Design review of a minibinder against a DUF1540 protein

The target is a DUF1540 domain-containing protein from Eubacteriales, and the sequence used may be one domain of it.

Target sequence: MPKLNCGVENCAYNAERCCCLGNINVDGSNNTEHTEGTCCNSFTEDSGAHNCSGVPAVDSEVDCQATNCTHNDNCKCHADSIEVVGNGACRCGETECSSFCKE

Starting binder, 82 residues: SIEEAQRARRQYEADQVKADSEEVLAEAKANGRSPETIDAIRELLRISEGYLEEAEAGDDSYEFLRPLKKAARPLREARELR

Predicted starting complex, target first:
Amino acid sequence: MPKLNCGVENCAYNAERCCCLGNINVDGSNNTEHTEGTCCNSFTEDSGAHNCSGVPAVDSEVDCQATNCTHNDNCKCHADSIEVVGNGACRCGETECSSFCKE
Amino acid sequence: SIEEAQRARRQYEADQVKADSEEVLAEAKANGRSPETIDAIRELLRISEGYLEEAEAGDDSYEFLRPLKKAARPLREARELR
């Protein structure tokens, strides 16, 4: 399980740059060239109702559809750590995995 | 089919961007912004629309997400002016 540093501080599941979900879905494809071709499909804009309960996890299970990423094995991320960026996103597509690395 | 669901999801995000763009311009007019500010907003929204059309023409998540992110920047700038 990678360590997750989430910079999308307006996500309802973000607490202290960690994620409360424990499992996230990163979108992409088998021909993703750059980090801009990824996003966190688990993003939900925080409308003032914080959705975290308990202590946010440093590690997260990461399902990932960017199958040409060097860290991807069988649609799961095996990186030691990843970063998600896109603070102030209005929608999932404005977020991205900045740790994507093309094979 | 899975492909149809994925295309529908992408189109839904694109439609949300279009709705946001229309709202920004309408709000700027309702706020009584100067003609110069309205023109600046229109230009930013035109740039955003060009990228959004590129995203809508994309065949997969990479071809969609990359131009979608490019569309978001001028839209955010236009929103700051409204």

The target's site is mostly loop, running from D27 to N41 and from N87 to E96, with a short helical turn at C92 to E94. Every structure and ranking here comes from prediction, and none has been measured. Each candidate is compared with the working design, initially the starting binder, and all replacements are in the binder.

L68->F ranks far lower. The leucine on helix 3 rests against target G93, and with phenylalanine the complex cannot be modelled with confidence, which leaves the cause unclear.

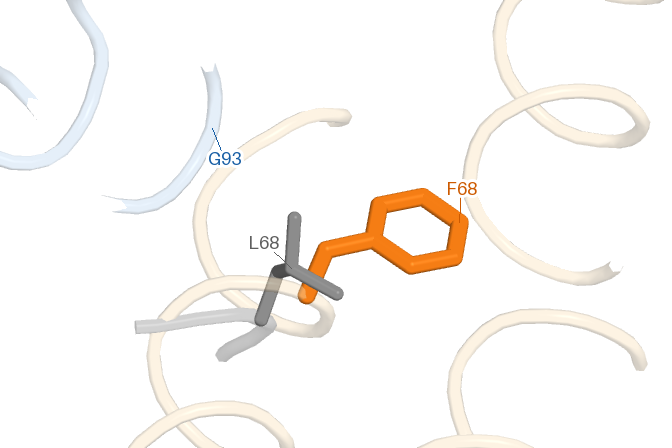
L68->F beside target G93, with the old side chain gray, the new one orange and target residues blue. These views use one predicted model apiece and draw its polar contacts as dashes; the text counts only contacts that most of the models share.

Y62->F + L65->I also ranks far lower, with no reliable pose. Binder Y62 lies against target T32, E33 and G37, while L65 covers G37, T38, C39 and G93. Losing the hydroxyl or moving the branch nearer the backbone could each disturb that fit.

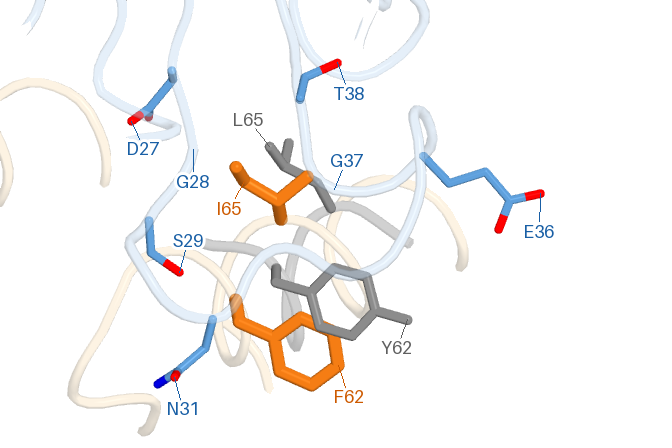
Y62->F + L65->I near target N31, E36, G37 and T38.

With E13->D + L65->A, the candidate falls far down the ranking. Position 13 only grazes target R91 to G93 either way, but alanine keeps just the G37 contact, probably being too short to cover the leucine's patch. Binder R9 gains a hydrogen bond to target N41, while D60 and S61 lose theirs to target N31 and D27.

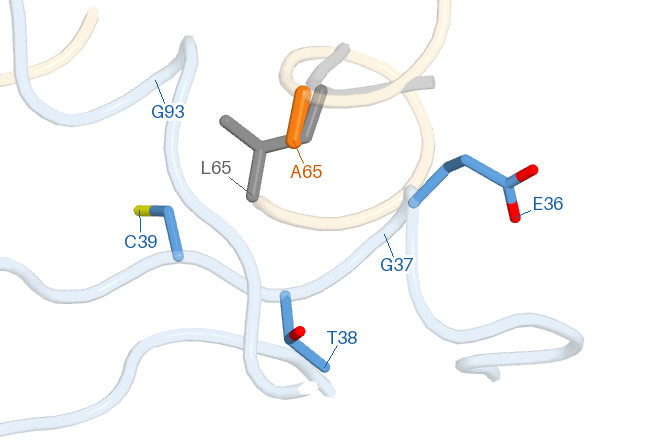
L65->A facing target G37, T38, C39 and G93.

D60->V + S61->N ranks far below the working design and yields no dependable complex. Valine cannot replace the hydrogen bond from binder D60 to target N31, and asparagine changes the reach of the group bonding to target D27. Either may contribute.

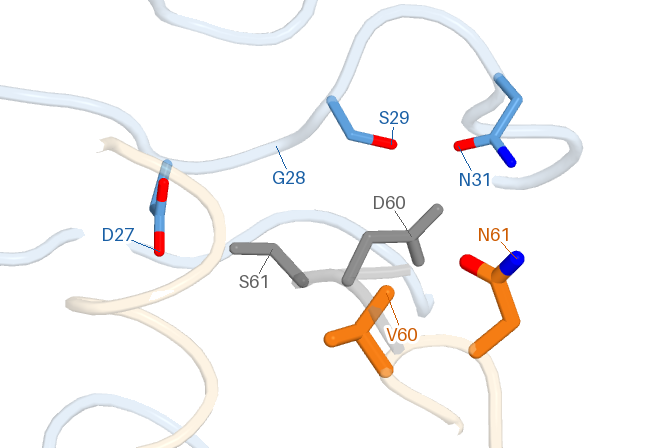
D60->V + S61->N laid onto the earlier pose, near target D27, G28, S29 and N31.

R9->M + Q16->E ranks higher and becomes the working design. Position 9 has no steady contact before or after. Q16 only brushes target R91, whereas glutamate forms a salt bridge with it, as binder D20 does in the starting design. That charge pairing is the likelier explanation, although the replacements are not tested separately.

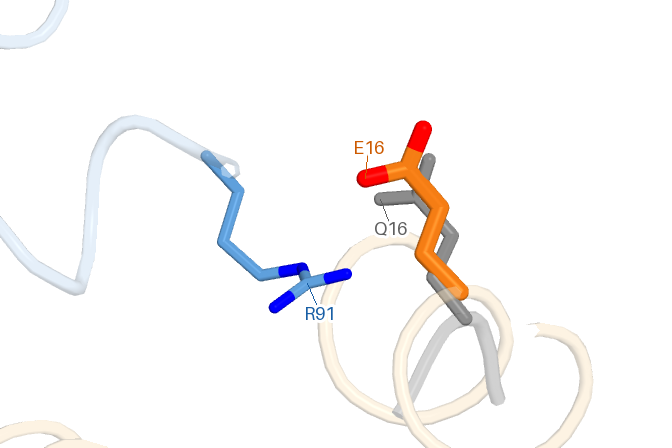
Q16->E beside target R91.

Y62->Q + K69->Q ranks far lower, and its placement is uncertain. Y62's ring packs along target T32 to H34 and G37, while K69 hydrogen-bonds to the backbone of target E36, T38, G93 and T95. The glutamines remove both an aromatic surface and a positive charge suited to backbone carbonyls.

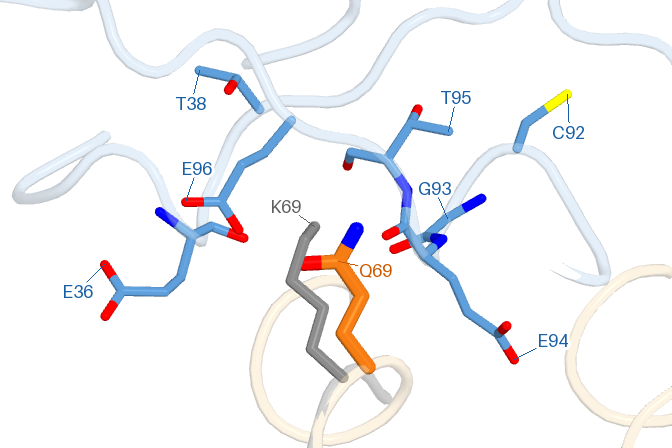
K69->Q laid onto the earlier pose, among target E36, T38, G93 and T95.

E13->W + Y62->Q likewise lands far lower, without a trustworthy pose. In the working design, E13 packs against target R91 and hydrogen-bonds to the backbone of C92 and G93. Tryptophan lacks the carboxylate for those bonds, but the loss of the Y62 ring could also be responsible.

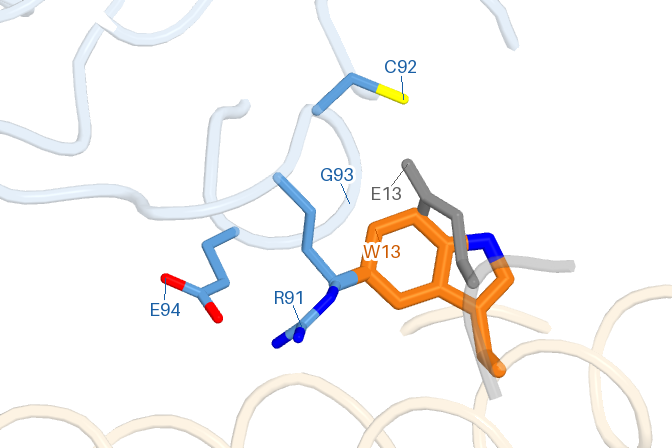
E13->W near target R91, C92, G93 and E94.

Y12->R leaves the ranking about level and is not kept. Neither side chain makes steady contact with the target, which plausibly explains why such different chemistry matters so little.

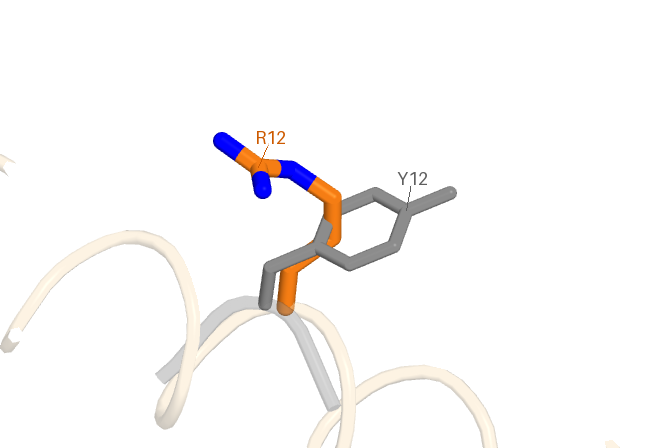
Y12->R, with no target residue close enough to draw.

For E13->R + L65->P, the ranking is far lower and no convincing complex emerges. Arginine puts a positive charge beside target R91, while proline removes the leucine's packing and may distort helix 3.

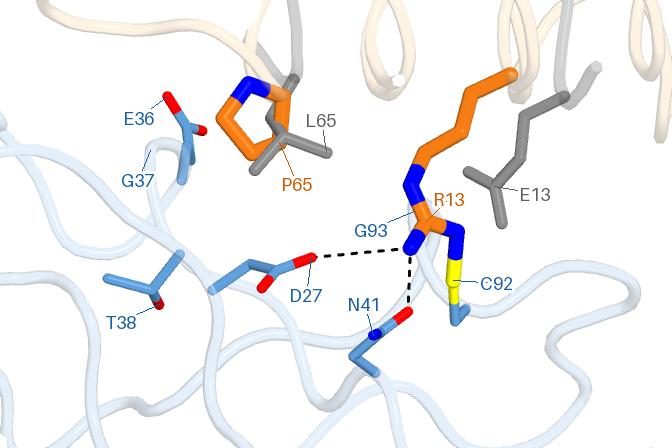
E13->R + L65->P near target G37, T38, C92 and G93.

S61->H + L68->F ranks higher and is carried forward. Histidine keeps the hydrogen bond to target D27 and packs against it instead of G28. Phenylalanine reaches target R91 as well as G93, and binder Q6 gains packing on D27 and a hydrogen bond to the G28 backbone. Since L68->F alone ranks far lower in the starting binder, its effect seems to depend on context, whether H61 or the earlier helix 1 replacements.

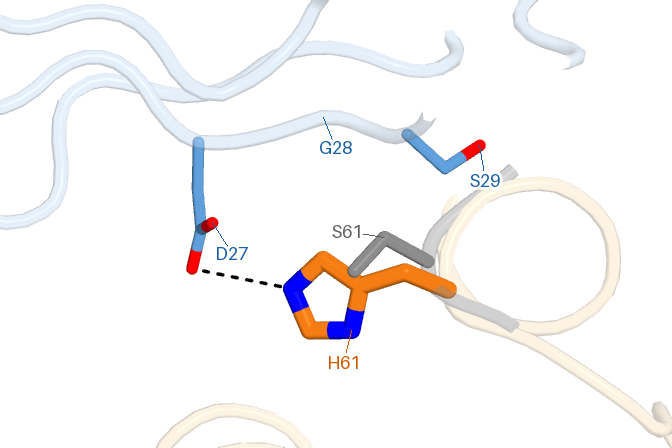
S61->H beside target D27, G28 and S29.

Q6->K + L75->I drops far below the new working design. Q6 hydrogen-bonds to target D27 and G28, whereas lysine makes no steady contact despite the nearby acid. Binder H61 also loses its bond to D27 and packs on G28. Position 75 gives up only a faint touch on target R91, so the disruption around D27 seems more important.

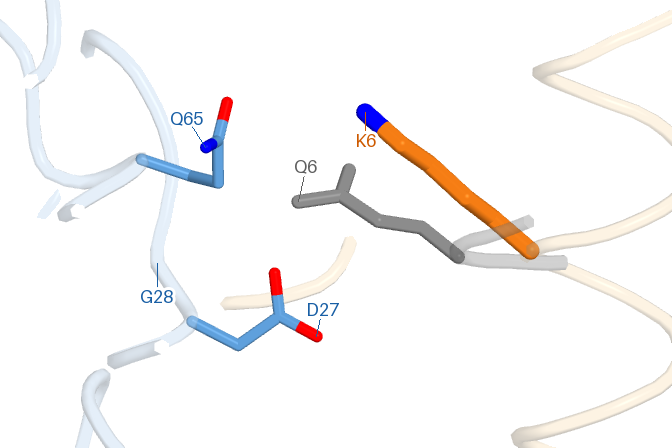
Q6->K near target D27, G28 and Q65.

L65->N, on its own, ranks far lower. Leucine spans target G37, T38 and C39, but asparagine touches only G37, adding a hydrogen bond to its backbone. Binder Q6 also loses its contacts with target D27 and G28. One polar bond apparently cannot make up for the broader nonpolar packing.

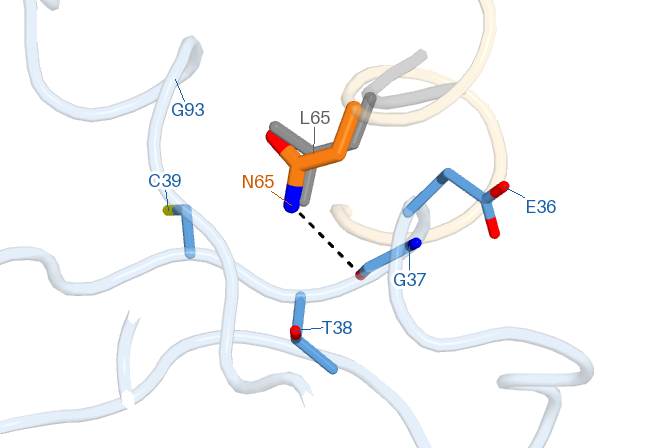
L65->N facing target G37, T38 and C39.

F68->H + K69->R comes in far lower too. Histidine keeps target G93 but loses R91. Arginine retains the lysine's backbone partners, adds the target E94 backbone and forms a salt bridge with E96, yet stops packing on G93 and E94. Binder M9 gains contact with target C92, and Q6 packs less on D27. Snug packing may matter more here than extra polar bonds.

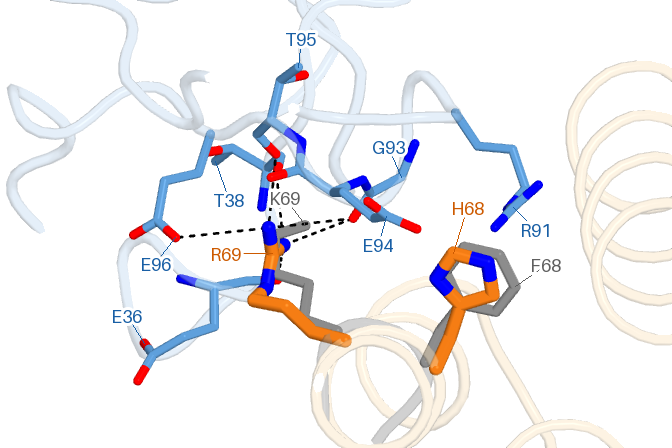
F68->H + K69->R near target E36, R91, G93, E94 and E96.

E13->R + E16->D ranks far lower, with no reliable placement. Both glutamates engage target R91, E13 through packing and E16 through a salt bridge. Reversing one charge and shortening the other side chain probably makes helix 1 a poorer match for that arginine.

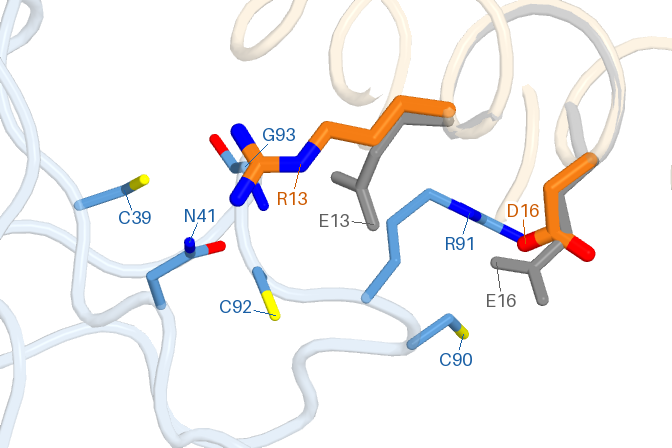
E13->R + E16->D laid onto the earlier pose, near target R91, C92 and G93.

P67->L ranks higher and becomes the working design. Neither residue steadily touches the target. Binder Y62 gains packing on target N31, while Q6 and K69 lose packing on target D27 and E94, respectively. These shifts do not clearly explain the gain, but removing a proline may steady helix 3, which carries much of the interface.

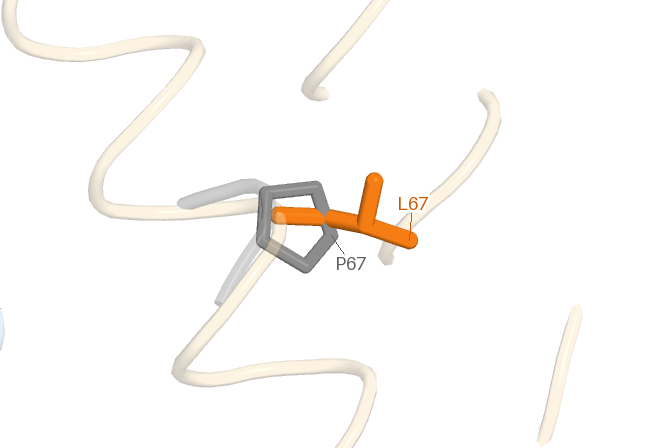
P67->L, with no target residue near enough to show.

K69->Y ranks far lower and cannot be placed with confidence. A bulky, neutral ring is unlikely to reproduce the lysine's hydrogen bonds to the backbone of target E36, T38, G93 and T95.

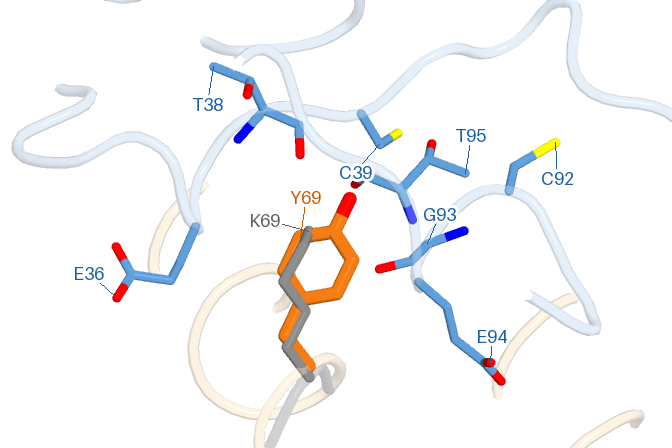
K69->Y laid onto the earlier pose, among target E36, T38, G93 and T95.

The best design overall carries R9->M + Q16->E + S61->H + P67->L + L68->F. It ranks far higher than the start, and its interface is predicted with confidence.

Final binder: SIEEAQRAMRQYEADEVKADSEEVLAEAKANGRSPETIDAIRELLRISEGYLEEAEAGDDHYEFLRLFKKAARPLREARELR

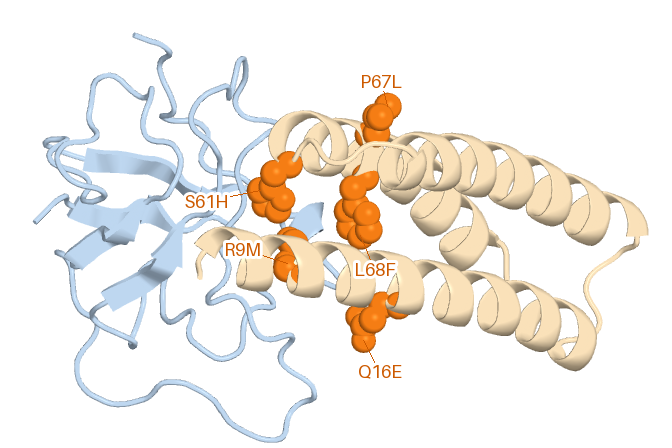
The final complex, with the target pale blue, the binder pale orange and side chains that differ from the start as orange spheres.

On helix 3, the predictions favor leucine at 65 over target G37 to C39, and lysine at 69 reaching the backbone of both target loops. Both positions resist every replacement tried, with L65->N and K69->Y the cleanest evidence. Tyrosine at 62 along target N31 to G37 also appears preferred, though it is only replaced in pairs. Binder A72 and R76 meet target E94 in the final model but are untested.

Around target R91, the models favor acids at binder 13, 16 and 20, with V17 and F68 supplying packing. Near target D27 to N31, they favor hydrogen-bonding side chains, namely Q6, D60 and H61, with H61 and F68 best kept together. They disfavor candidates with a positive charge at 13, lysine at 6, a small or polar residue at 65, or proline in this stretch of helix 3.